Our target was an AsnC family transcriptional regulator from Lentisphaerota, or possibly one domain of it, and our binder was an antibody Fv. All the structures, and all the gains, losses and ties, are computational estimates rather than measurements.

The target: MTTAIVLINVQRPKLKSVCEKVAEIQGISEVYTVAGEYDLVAMLKINDVTQMSKILTDRMSVIDGITHTRTLLALDVTAKKWTA

The starting antibody: VH: QVQLVQSGAEVKKPGASVKVSCKASGYTLDVGAIHWVRQAPGQGLEWMGTIFISDGDTNYAQKFQGRVSMTRDTSTSTVYMELSSLRYEDTAVYYCARSHQAKIHYADGSIDDGGYYWGQGTLVTVSS VL: QSVLTQPASVSGSPGQSITISCTGTSSDIGGFDYVSWYQQHPGKAPKLMIYEVSKRPSGVSSRFSGSKSGNTASLTISGLQAEDEADYYCFSYDDSGDGVFGGGTKLTVL

In silico complex, binder last:
Amino acid sequence: MTTAIVLINVQRPKLKSVCEKVAEIQGISEVYTVAGEYDLVAMLKINDVTQMSKILTDRMSVIDGITHTRTLLALDVTAKKWTA
Amino acid sequence: QVQLVQSGAEVKKPGASVKVSCKASGYTLDVGAIHWVRQAPGQGLEWMGTIFISDGDTNYAQKFQGRVSMTRDTSTSTVYMELSSLRYEDTAVYYCARSHQAKIHYADGSIDDGGYYWGQGTLVTVSS
Amino acid sequence: QSVLTQPASVSGSPGQSITISCTGTSSDIGGFDYVSWYQQHPGKAPKLMIYEVSKRPSGVSSRFSGSKSGNTASLTISGLQAEDEADYYCFSYDDSGDGVFGGGTKLTVL
């Protein structure tokens, strides 16, 4: 399994609708609303790179309100589980 | 208590239309997706389509294109499914369901995990 | 349109483990980690038991587990109990975004 980190910019009035549509895409596990250069960060879990391309071109890029995306392919992860 | 409450059973003639309502109770329905699923007597579940609440956009199963219309009214936290040109095979229980696969993390620290709620179902009977 | 194939029925005795299969294609089950499993008792709405292949919603017993290999997803129920007797449906999206249910499996507890 590979994780792609998708950085998404949206038209301001479309943020809510883009967020809800991205969250329904197969393979998206989490969506973050963020501050800074981008508006959303989506975590895409895929079995291989061809599935990543299919999701990005066929499902995500067609969402009305997305102005720009940038995809970072994760090579490794170091993580700590936080417990409340 | 979060729940989806659907309108009551209906009996319709072939060629008529039916409009089923699905009202969110215990939370405000302003974002996310609602799915409509039907089940003919003795049969399995059949996905009909999805409505996105924020902008009212829809994705319909190809089988129902041209006959189904899904709408929402955020002021009443209610979604609607209308099926036109009813046939005998449209006799089924119609469910609305809130299902949302990805967690959405908001900047204020809140999380929308969508919940996993089904309405109680609405029986629509098509008979002459 | 994608088809998800499930056995029509499975059975087991109390305390046993059983597995229900759901077979699709590389366009749905095989392509994405996005399989859900629903339990439906007679006259009731379906209840989500598993999402994203193997994740359990809050309140679902750890006796229910999910997995996938290739184009086949599996729901496993360990420590089978009488109340597990129900219909079970797998669900996924195809690569055009249309939702697809499997045909359903009737679980009988003997």

The site comprised a charged helix carrying K16, E20, K21 and E24, a strand from S29 to T33, and a neighbouring patch around Q26, K54 and I55. Heavy-chain loops covered the helix and strand, and light-chain loops covered the patch. Antibody residues carry H: or L:, target residues have no prefix, and numbering is sequential along each chain. A script chose the substitutions, and each round was compared with the baseline, the best design so far.

## Round 1

We flagged H:S99D/H:Q101I as probably far looser than the baseline. Both original residues had grazed E24, and the variant could not be placed reliably. An added acid near that glutamate may have been repelled. We kept the starting design.

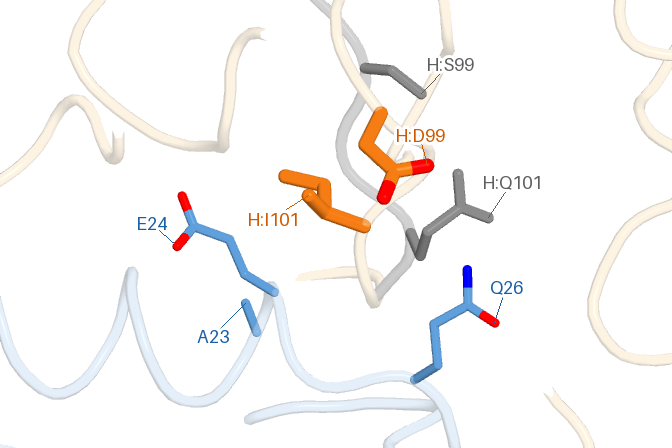
H:Q101I and H:S99D near A23, E24 and Q26, with old side chains gray, new ones orange and target residues blue. Here and below, any dashes link polar atoms that lie close in one sampled model; only those that persist from model to model count as bonds in the text.

## Round 2

Predicted binding under H:V31S/H:Q101R/L:Y93W improved, giving a new baseline. Where the glutamine had only brushed A23 and E24, arginine packed against both and formed a salt bridge with E24, although H:H35 lost its hydrogen bond there. H:S31 touched E20 instead of K16, and L:W93 still rested on Q26. Charge pairing plausibly helped, but no substitution was tested alone.

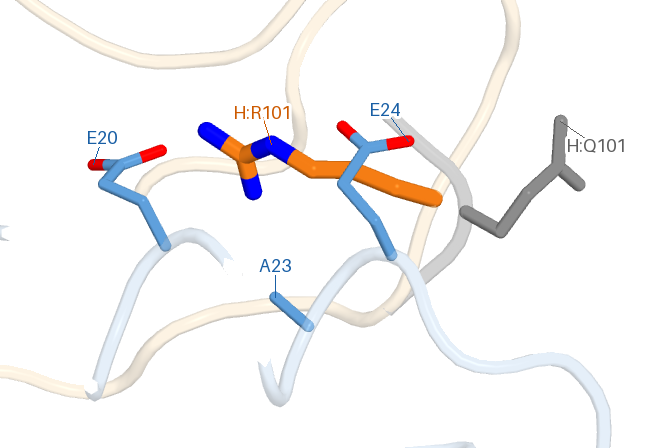
H:Q101R beside E20, A23 and E24.

## Round 3

The sequence containing L:Y34F/L:S96K was predicted to bind about as tightly as the baseline, which stayed. Phenylalanine kept the contact with Q26 and added G27, suggesting that the tyrosine hydroxyl was dispensable. The lysine, like the serine, hardly reached R59.

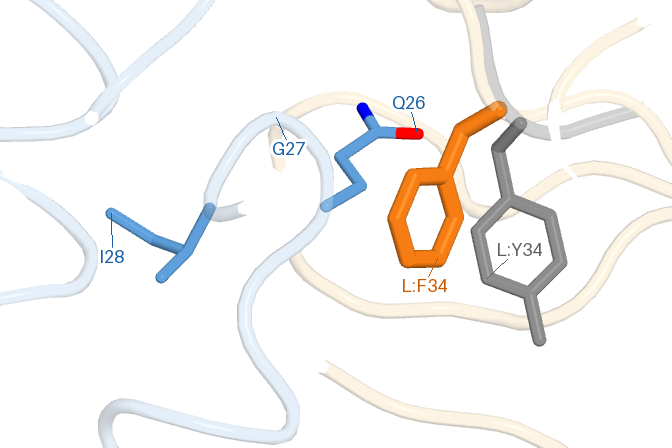
L:Y34F beside Q26, G27 and I28.

## Round 4

Our summary for H:G115D/L:S96K was a predicted setback. Neither glycine nor aspartate at H:115 made lasting target contact, and L:96 stayed marginal, yet L:G30 and L:G31 lost their backbone hydrogen bonds to N47. Since the lysine had been tolerated in round 3, suspicion fell on an indirect effect of replacing the flexible glycine.

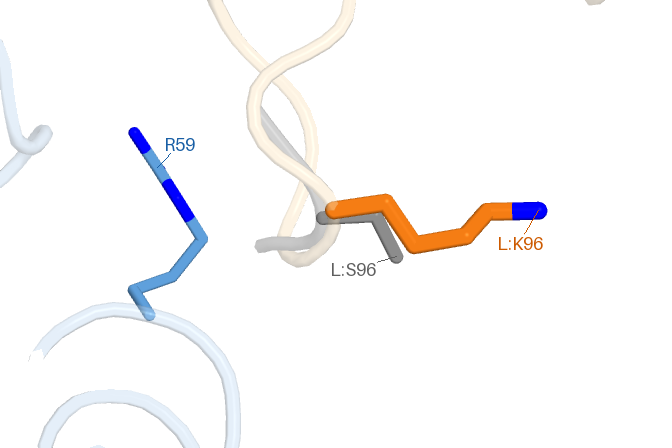
L:S96K near R59.

## Round 5

The L:G31D/L:F32Y/L:W93Y variant's affinity was estimated to be far below the baseline's. The aspartate kept the backbone bond to N47 but sat against D48, a likely source of repulsion. L:Y32 lost the phenylalanine's contact with Q51, and L:S26 lost its hydrogen bond to that residue. L:Y93 still packed on Q26.

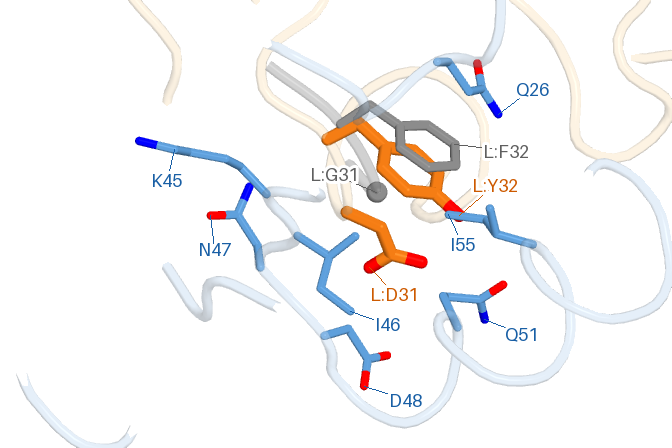
L:F32Y and L:G31D among Q26, I46, N47, D48, Q51 and I55.

## Round 6

L:F32Q/L:G97A probably left the antibody binding much less tightly. The phenylalanine had nestled among Q26, I46, Q51 and I55; glutamine kept only Q51, and nearby backbone bonds disappeared. A polar side chain seemed a poor match for those isoleucines. L:97 remained at the fringe of R59.

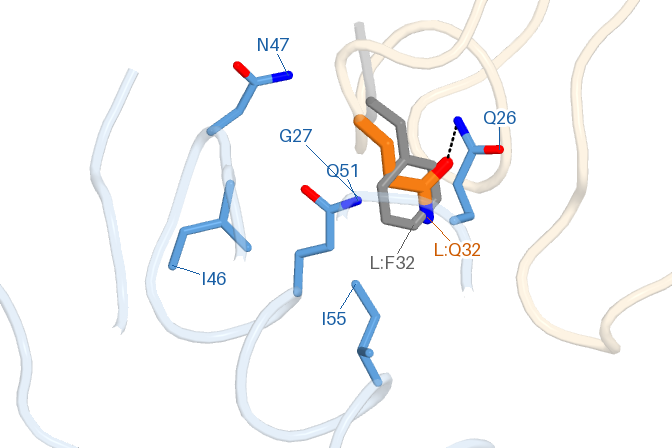
L:F32Q among Q26, I46, N47, Q51 and I55.

## Round 7

We marked H:D30T/H:S99E/H:I104T as probably much looser. No dependable pose emerged, leaving only the old contacts to reason from. H:D30 had paired with K16, and H:I104 had covered the nonpolar C19 and A23. Threonine offered neither the charge nor as much hydrophobic surface, and H:99 had again become acidic.

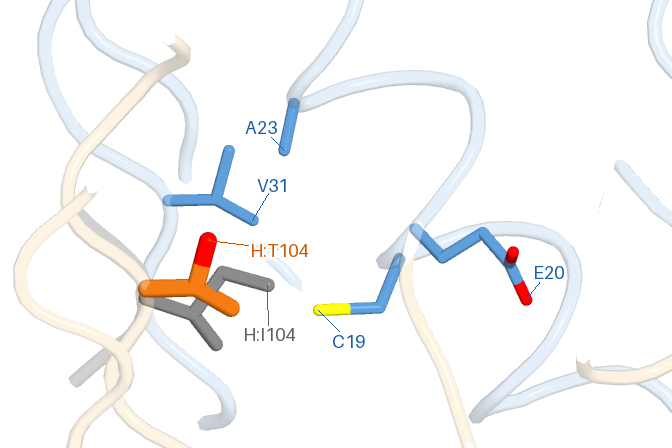
H:I104T near C19, E20, A23 and V31.

## Round 8

Modelled binding under H:R101W/L:D95I was severely impaired. Tryptophan gave up the arginine's packing and its salt bridge with E24, merely skimming S29. Isoleucine gained contacts with I55 and R59 but forfeited the aspartate's salt bridge with K54 and hydrogen bond to Q51. The added hydrophobic bulk apparently could not replace charge pairing.

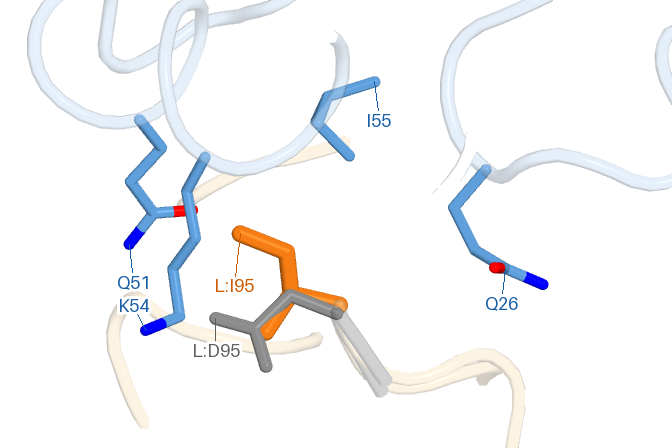
L:D95I beside Q26, Q51, K54 and I55.

## Round 9

The sequence containing H:G32K/L:D28N was predicted to bind more tightly and became the baseline. The glycine's backbone bond to E20 vanished and the lysine scarcely touched that residue, but H:A33 and H:I53 gained backbone bonds to it, while H:D30 lost one to K16. L:28 made no persistent contact either way. A shifted loop or a more positive charge may have helped; the contacts did not settle it.

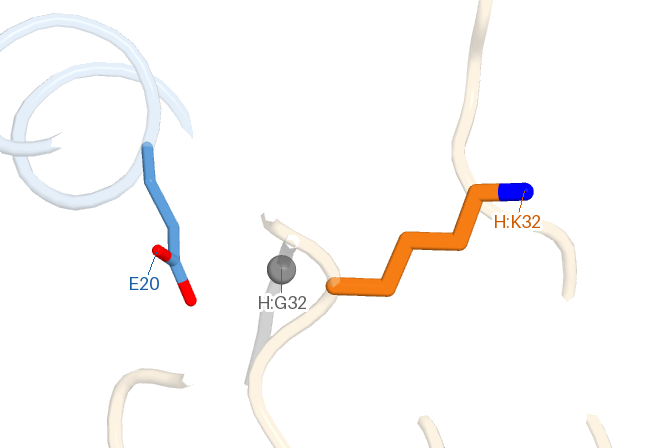
H:G32K near E20.

## Round 10

For H:F52W/H:D57E/L:G31N, the computed verdict was a major setback, with no trustworthy pose. Previously, H:F52 had lain across E20, K21 and E24, H:D57 had paired with K21, and L:G31 had bonded to the N47 backbone. All three replacements were larger, so crowding was one possible cause.

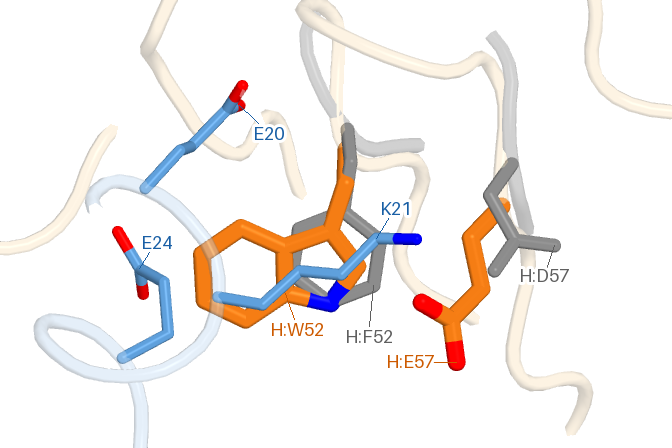
H:F52W and H:D57E near E20, K21 and E24, with the variant laid onto the earlier design's pose.

## Round 11

We estimated the H:S54E/H:D55F/L:G31E variant's affinity to be far lower than the baseline's. Its placement was also uncertain. An acid replaced the serine that had hydrogen-bonded to E20, phenylalanine removed a charge partner of K21, and L:31 lost its glycine. Any of these could have hurt.

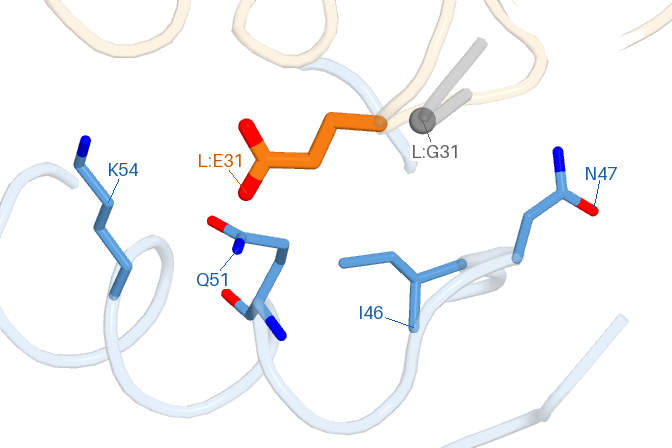
L:G31E near I46, N47, Q51 and K54.

## Round 12

H:F52W/H:H105F probably weakened binding greatly. Tryptophan lost the packing on E20, and H:I53 and H:S54 lost their backbone bonds to it, perhaps displaced by the larger ring. H:F105 still paired with the strand backbone and packed on E30 and Y32, but could not make the histidine's hydrogen bond to E30.

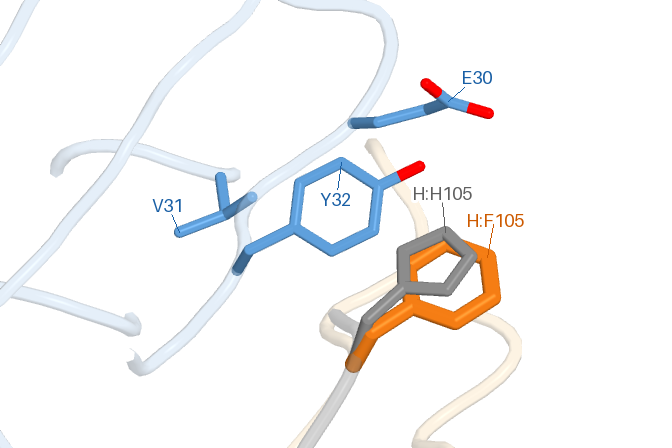
H:H105F beside E30, V31 and Y32.

## Round 13

We flagged H:A102M/L:G31I/L:F32V as probably far looser. Methionine lost the alanine's backbone bond to A23 and contact with E30, and H:K103 came unpaired from S29, suggesting too little room. L:I31 traded the N47 backbone bond for packing on I55, while L:V32 reached G27 but lost Q51 and I55.

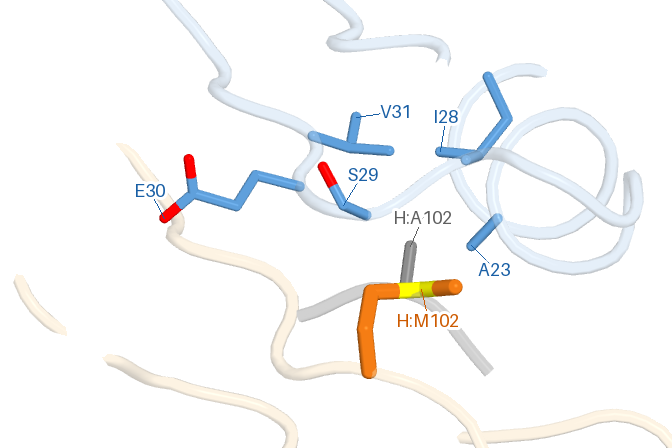
H:A102M among A23, I28, S29, E30 and V31.

## Round 14

Binding under H:S31I/H:A107P/L:S96V was predicted to be heavily impaired. Isoleucine touched K16 as well as E20, but the salt bridge from H:D30 to K16 disappeared. Proline, which has no backbone NH, packed on T33 where alanine had hydrogen-bonded. L:96 stayed peripheral. The lost polar contacts may have outweighed the new packing.

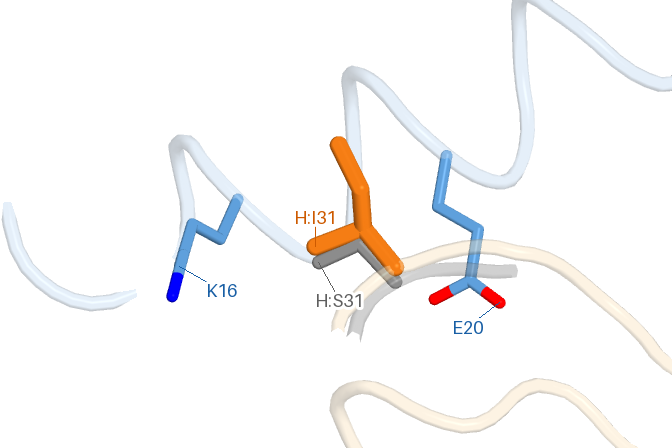
H:S31I beside K16 and E20.

## Round 15

The sequence containing H:K32Y/L:D95E was expected to bind far more loosely, so the baseline stood. Tyrosine, like lysine, only grazed E20, and glutamate preserved the salt bridge with K54. H:S31 lost its packing on E20, while H:A107 gained backbone pairing with T33. These small shifts did not explain so large a drop.

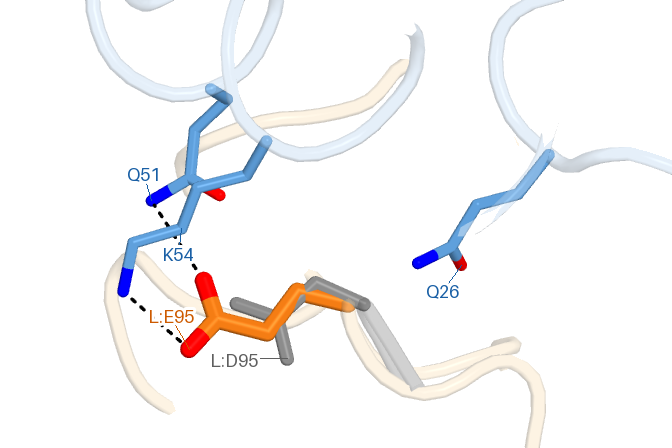
L:D95E beside Q26, Q51 and K54.

## What the target wanted

The best design came from round 9, carried H:V31S/H:G32K/H:Q101R/L:D28N/L:Y93W, and was predicted to bind far more tightly than the start.

Its sequence: VH: QVQLVQSGAEVKKPGASVKVSCKASGYTLDSKAIHWVRQAPGQGLEWMGTIFISDGDTNYAQKFQGRVSMTRDTSTSTVYMELSSLRYEDTAVYYCARSHRAKIHYADGSIDDGGYYWGQGTLVTVSS VL: QSVLTQPASVSGSPGQSITISCTGTSSNIGGFDYVSWYQQHPGKAPKLMIYEVSKRPSGVSSRFSGSKSGNTASLTISGLQAEDEADYYCFSWDDSGDGVFGGGTKLTVL

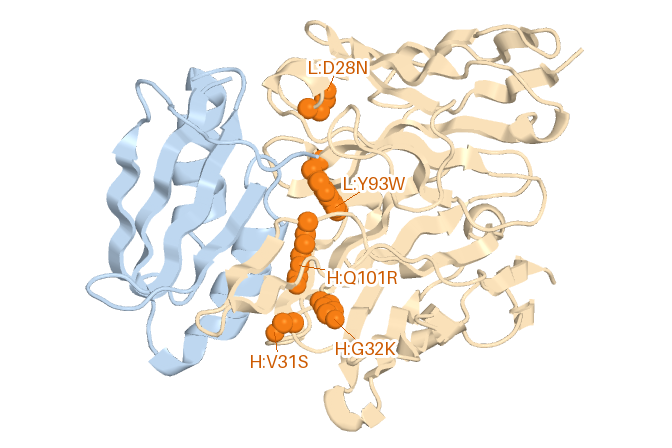
The final complex, with the target pale blue, the antibody pale orange, and side chains that differ from the start as orange spheres.

Because substitutions always came in groups, our lessons about single positions were inferences. On the charged helix, the predictions favored complementary partners: H:D30 for K16, H:D55 and H:D57 for K21, and arginines for E24. In the final model H:R98 made that salt bridge, while H:R101 packed alongside. E20 took hydrogen bonds from H:S54 and nearby backbone, with H:F52 lying against it.

Along the strand, they favored backbone pairing through H:K103 and H:H105, a small H:A102, a hydrophobic H:I104 over C19 and A23, and a histidine able to bond to E30. On the light chain, they favored glycine at L:31 beside N47, phenylalanine at L:32 against I46 and I55, aromatic rings on Q26, and aspartate at L:95 opposite K54.

What they suggested avoiding was new acids near E20, E24 or D48, extra bulk at H:52, H:102 or L:31, and trading salt bridges or hydrogen bonds for hydrophobic packing.